The target was the UPF0125 protein GWP57_06605 from Pseudomonadota. Its site spanned a group of strands, an extended loop and the helix that follows, and the binder was an 87-residue minibinder.

Target: MQTERITVEVVLAMPDSQAMLEVSIPEGAVVAEAIEKSGIAGRFPQLDVSKLIPGVWGNVVSRGHRLADGDRVELYRPLQIDPREARRQLAQSGRTMRHADDGDAQSPGSSS

Starting binder: QHPHFESIEAMIEYFKELIEEKAEELREEGYDEDFIQIVRTQMKRAIEEYAKRNSKKEAVAFIRHDMNNFMYLAKLIKELEEEEAQQ

Computed backbone of the complex, before any changes:
Amino acid sequence: MQTERITVEVVLAMPDSQAMLEVSIPEGAVVAEAIEKSGIAGRFPQLDVSKLIPGVWGNVVSRGHRLADGDRVELYRPLQIDPREARRQLAQSGRTMRHADDGDAQSPGSSS
Amino acid sequence: QHPHFESIEAMIEYFKELIEEKAEELREEGYDEDFIQIVRTQMKRAIEEYAKRNSKKEAVAFIRHDMNNFMYLAKLIKELEEEEAQQ
Repeated sequence: MQTERITVEVVLAMPDSQAMLEVSIPEGAVVAEAIEKSGIAGRFPQLDVSKLIPGVWGNVVSRGHRLADGDRVELYRPLQIDPREARRQLAQSGRTMRHADDGDAQSPGSSS
Repeated sequence: QHPHFESIEAMIEYFKELIEEKAEELREEGYDEDFIQIVRTQMKRAIEEYAKRNSKKEAVAFIRHDMNNFMYLAKLIKELEEEEAQQ
């Protein structure tokens, strides 16, 4: 079978660490394949990349979303805390912002 | 679709204008003004920081990532608030 290849980027930005990785994947490949092939999980070993929310050009997509040549996949950190606490953190001026500690709290709706 | 920028300064101005557009979208969707001002301030600071520390291409990617992450979080908070209001 002949398979053409596309080139896409996988991007993750955090306050103290950023990565933009180019990947070559078969035409018709999906977001999950791009994330895996990029190796981005190895660049952020303290994150569970499987829990990040993928987006393509700012639109949240599933990991089964089909990619086009030149697409940029972004990985967003999900909200893992009480919505009222998250809103409080966003509303702070950032001067002495203290993020909710989400250490061992059970992850509400954490599956898949 | 992303525009091509002639300079870092043009890039910064473009994203600052885009932040204002997003802020107006949030107003139309009913977010309160204090929340909107916090998001605007944090996003504008991120634009400046990424522009200083990275190449133009990298800065564009990281600015868009950060902006889109903020918009995703804002939308998620609103959806959760709407669920609570329907009780």

The binder's third helix ran from the target's strands around V11 and Y76, past loop residue L79, to the helix bearing R84 and R87. The binder's second helix also met that target helix, at L90 and A91. All structures and binding changes were computed predictions, with nothing measured in the lab. Each step edited the parent, meaning the best design so far.

## Step 1: F62→P

Taken alone, F62→P was predicted to make binding much weaker. In the third helix, F62 had rested against the target's V11, A13, Q18, A19 and M20; with proline, the binder could not be placed reliably. Proline removed the ring from this largely nonpolar patch and may also have disturbed the helix.

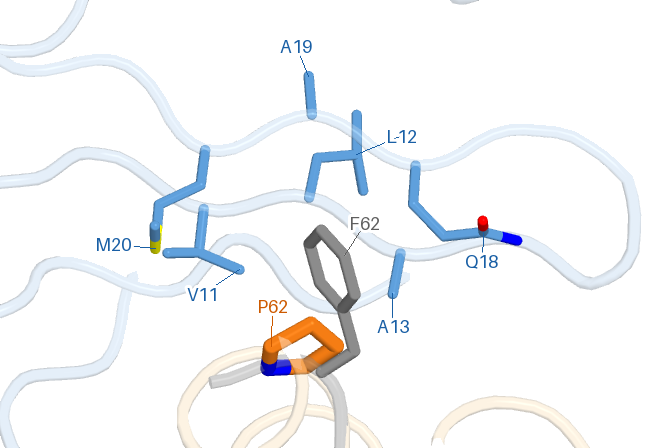
F62→P laid onto the parent's pose near target V11, A13 and M20, with the old side chain gray, the new one orange and target residues blue. Here and below, any dashes link polar atoms that lie close in one sampled model; only those that persist from model to model count as bonds in the text.

## Step 2: H65→F

Predicted binding after H65→F remained comparable. Phenylalanine kept this third-helix position's contacts with target V11 to A13 and E74 to Y76, but lacked histidine's hydrogen bonds to the A13 and L75 backbone. Binder Y50 gained contact with target A13, while binder D32 and E84 lost their salt bridges. A ring filling the space may have mattered more than its polarity. The starting design remained the parent.

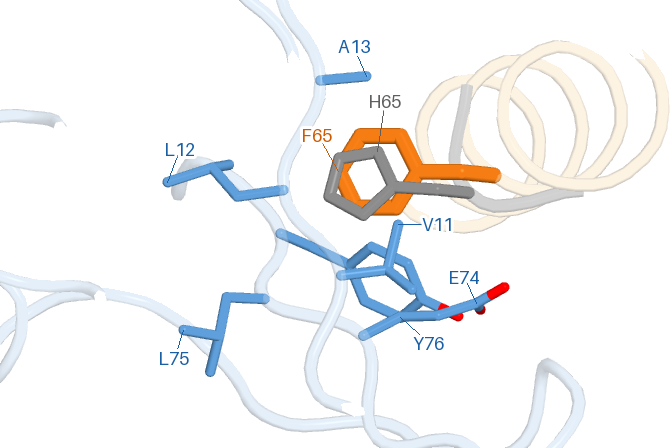
H65→F among target V11, L12, A13, E74, L75 and Y76.

## Step 3: L73→Q

For L73→Q, the prediction was a large rise in binding. Leucine, in the third helix, had simply leaned on target L79. Glutamine kept that contact and added a hydrogen bond to the backbone of target R77, suggesting that an amide suited the loop's exposed peptide groups. Elsewhere, binder Q42 gained a hydrogen bond to the target's G94 backbone, and binder F35 and Y50 reached target R87 and A13, respectively. This variant became the parent.

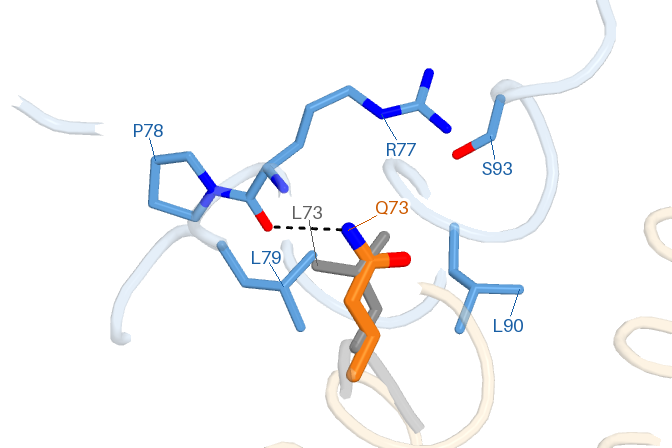
L73→Q beside target R77, P78 and L79.

## Step 4: Q73→Y

In the model, Q73→Y appeared to impair binding severely. Tyrosine spread along target Y76 to L79 but gave up the hydrogen bond to R77. The binder shifted, its F35 and I38 trading target R87, L90 and A91 for P83 and A86. Broader contact apparently could not replace a well-placed amide.

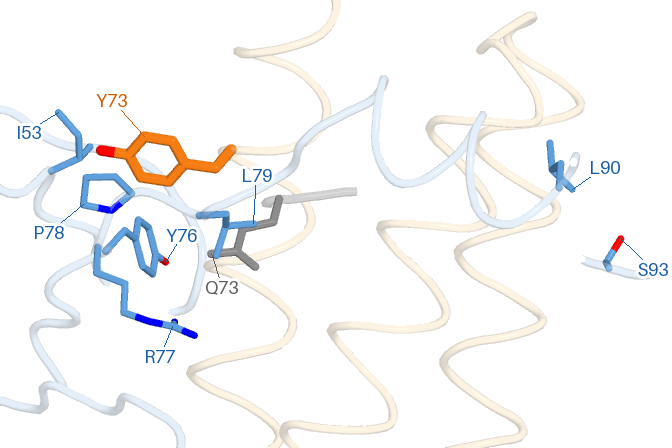
Q73→Y against target Y76, R77, P78 and L79.

## Step 5: F62→M

The expected effect of F62→M on affinity was strongly detrimental. No dependable arrangement of the complex emerged, so methionine's contacts were unknown. Because methionine is hydrophobic and comfortable in a helix, the result suggested that the target's strands called for the flat, rigid shape of phenylalanine.

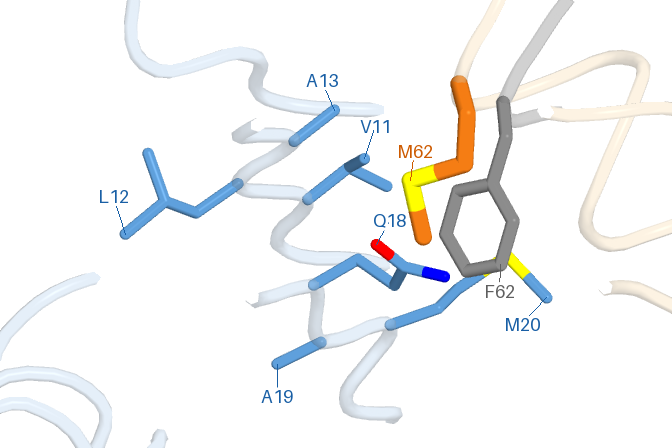
F62→M at the target patch around V11, A13, Q18 and M20.

## Step 6: E84→P

On its own, E84→P was predicted to leave the binder less tightly bound than the parent. Late in the third helix, E84 had formed a salt bridge with target R84, despite the like charge of target D82 nearby. Proline held no lasting contact. Loss of the charge pair was a plausible cause, perhaps compounded by fraying of the helix.

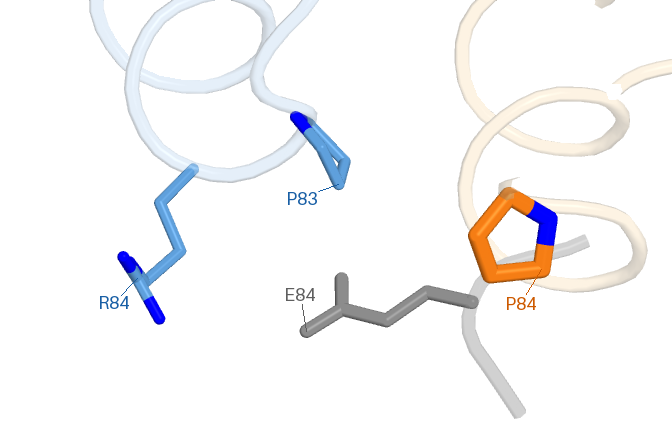
E84→P near target P83 and R84.

## Step 7: L80→S

Computed binding deteriorated sharply after L80→S. This third-helix leucine had nestled against target I81 and P83, which serine only grazed. Binder I77 also lost contact with target L90, as did binder N68 its packing against target E74. A small polar side chain probably left the nonpolar surface poorly covered.

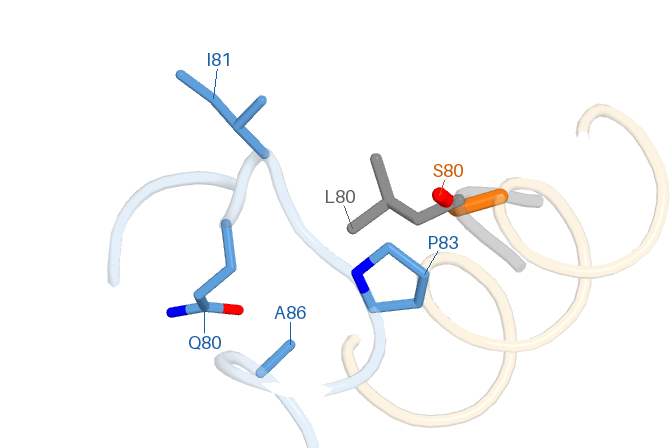
L80→S beside target Q80, I81, P83 and A86.

## Step 8: Q73→F

The prediction for Q73→F was a steep fall in binding. Phenylalanine lay against target L79 and P83 but could not hydrogen bond to R77, and the bond from binder Q42 to target G94 also disappeared. With leucine and tyrosine likewise ranked far below glutamine, backbone recognition seemed more valuable here than hydrophobic bulk.

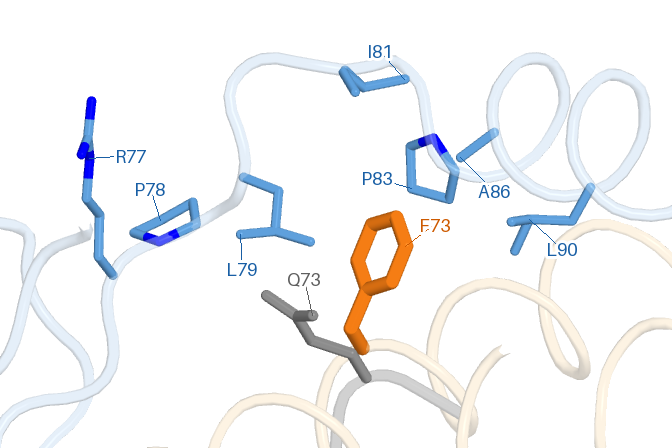
Q73→F near target R77, L79 and P83.

## Step 9: F62→L

F62→L appeared to weaken modelled binding greatly. As with proline and methionine, the binder found no trustworthy placement on the target. Leucine is nonpolar but smaller and branched, and presumably could not reproduce the ring's broad coverage of target V11, A13 and Q18 to M20.

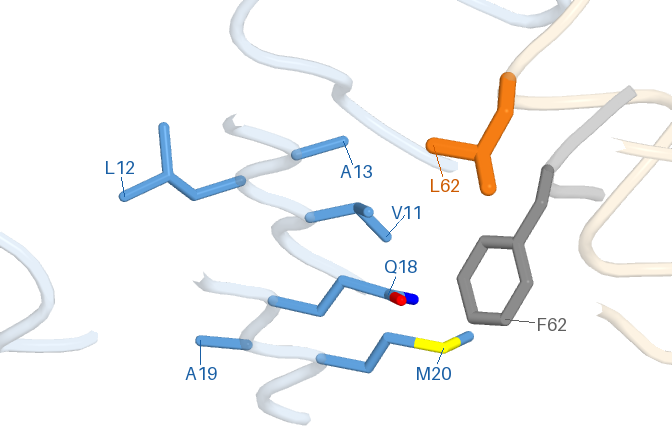
F62→L with target V11, A13, A19 and M20.

## Step 10: E84→R

The predicted effect of E84→R on affinity was unfavorable. Arginine gave up the salt bridge with target R84 and merely brushed D82 and P83, without pairing with the aspartate. Binder F35, I38 and Y50 lost contacts too. Together with the proline result, this implied that glutamate's attraction to target R84 outweighed any repulsion from D82.

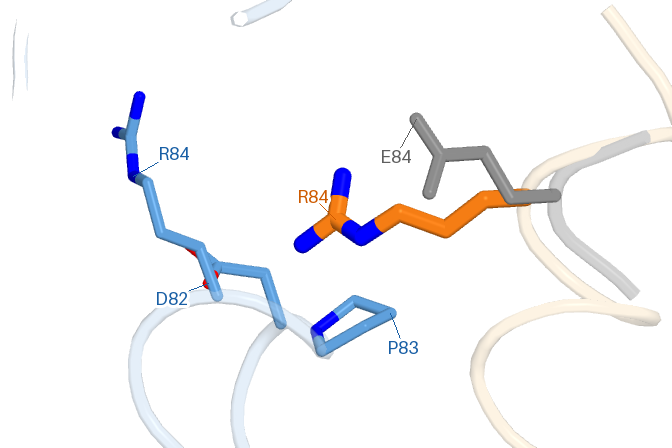
E84→R beside target D82, P83 and R84.

## Step 11: Q42→K

The Q42→K variant was expected to bind far less tightly than the parent. From the second helix, Q42 had touched target S93 and hydrogen bonded to the backbone of A91 and G94. Lysine made no persistent contact, and binder I77 came away from target A86 and R87. A neutral amide probably fitted the backbone at the end of the target helix better than a long, charged side chain.

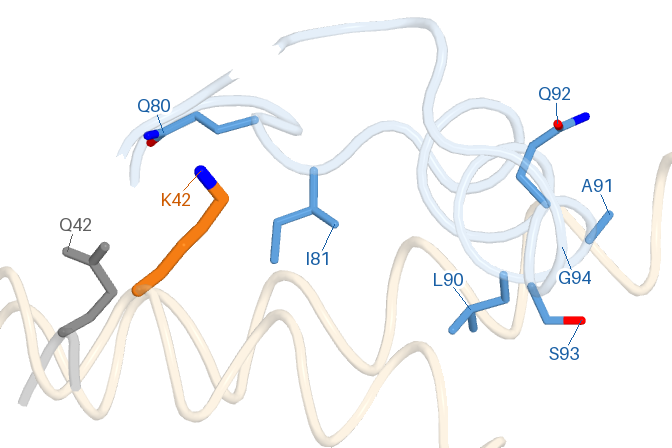
Q42→K near target L90, A91, S93 and G94.

## Step 12: Q42→E

Modelled binding declined after Q42→E. Glutamate resembles glutamine in shape but cannot donate hydrogen bonds to backbone carbonyls, and it found no stable partner. The binder moved, losing among other contacts the salt bridge from its D32 to target R87. Since both charges fared worse, the amide itself seemed important.

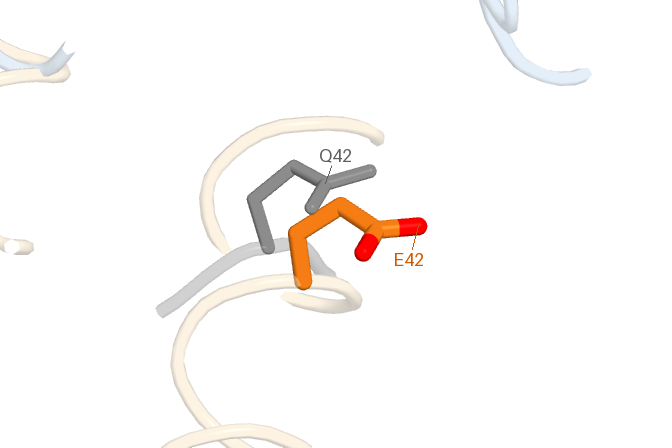
Q42→E with the parent laid onto the new pose, and no target residue near enough to draw.

## Step 13: Y72→F

For Y72→F, the prediction was that binding went down. The ring, in the third helix, still met target I53, V60 and Y76, and now reached P78 as well. These local contacts did not explain the decline, as the deleted hydroxyl had shown no hydrogen bond to the target. Losses farther away, including the bond from binder Q42 to target G94, may have contributed.

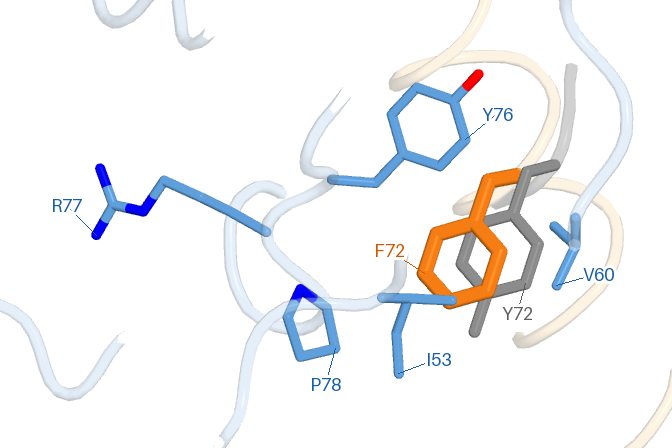
Y72→F against target I53, V60, Y76 and P78.

## Step 14: R45→S

R45→S appeared to impair predicted binding. The second-helix arginine had only skimmed target G94 and R95, and serine was just as marginally in touch with M97. However, binder Q42 and R53 lost their hydrogen bonds to the backbone of target G94 and P15, respectively, so the effect may have been indirect.

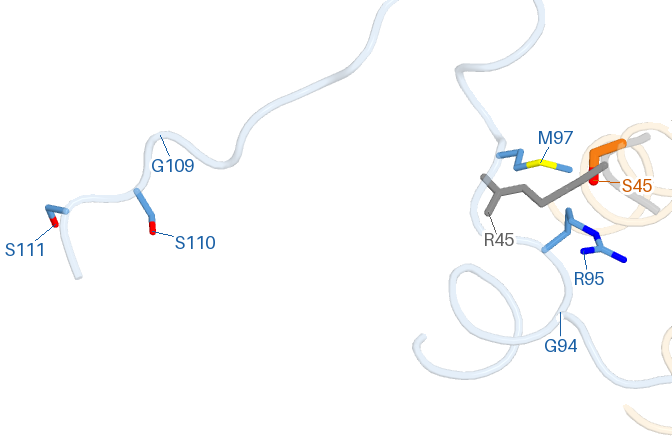
R45→S near target G94, R95 and M97.

## Step 15: D32→Q

The computed effect of D32→Q on affinity was highly detrimental. From the loop before the second helix, D32 had formed a salt bridge with target R87, whereas neutral glutamine did not engage the target consistently. Binder Y50 also left target A13. The lost charge was a likely cause, although this bridge had vanished after H65→F without a net penalty.

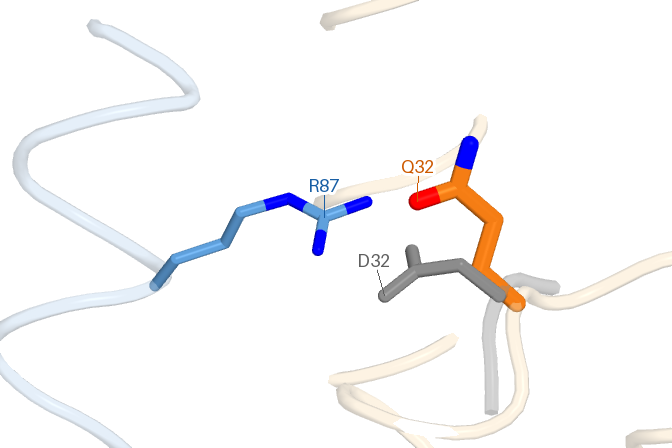
D32→Q beside target R87.

## Step 16: R53→K

Taken alone, R53→K was predicted to give tighter binding than the parent. In the loop before the third helix, R53 had hydrogen bonded to the backbone of target P15. Lysine kept the positive charge but had no regular contact with the target, so the contacts did not account for the gain. The edit was kept.

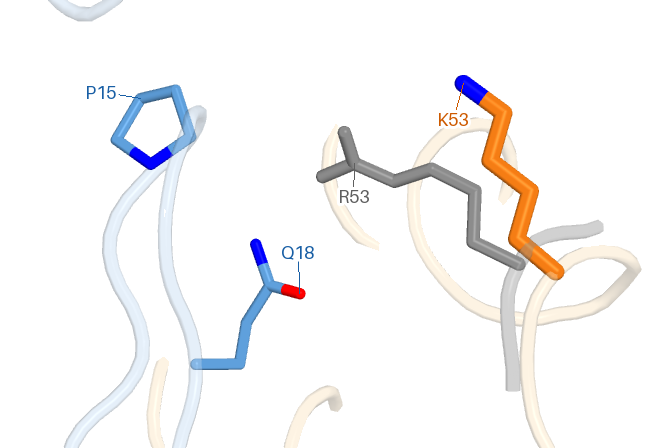
R53→K near target P15 and Q18.

## The final design

The best design carried L73→Q + R53→K. It was predicted to bind far better than the starting binder, and its interface was modelled with confidence.

Final binder: QHPHFESIEAMIEYFKELIEEKAEELREEGYDEDFIQIVRTQMKRAIEEYAKKNSKKEAVAFIRHDMNNFMYQAKLIKELEEEEAQQ

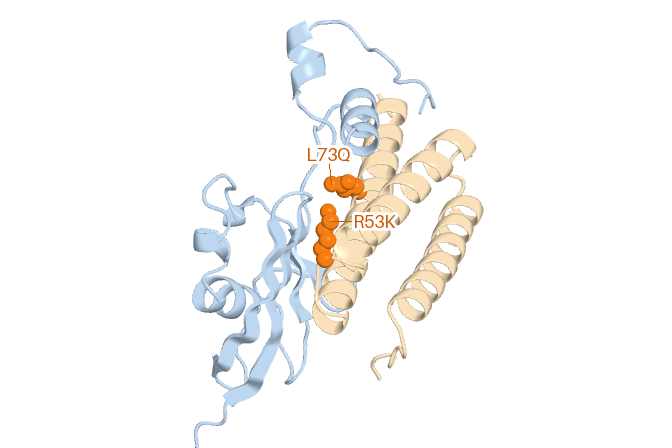
The final complex, with the target pale blue, the binder pale orange and the side chains from L73→Q + R53→K as orange spheres.

The predictions favored shape-matched packing along the binder's third helix: phenylalanine at 62 on the target's strands, a ring at 65 (histidine or phenylalanine), tyrosine at 72, and leucine at 80 against target I81 and P83. Where the target offered backbone, at R77 and around A91, they favored glutamine at binder positions 73 and 42. Opposite target R87 and R84, they favored acidic side chains at binder positions 32 and 84. Less explicably, they preferred arginine to serine at 45 and lysine to arginine at 53.

They disfavored proline or aliphatic substitutes at 62, leucine or aromatic rings at 73, either charge at 42, a small polar residue at 80, and loss of the negative charge at 32 or 84.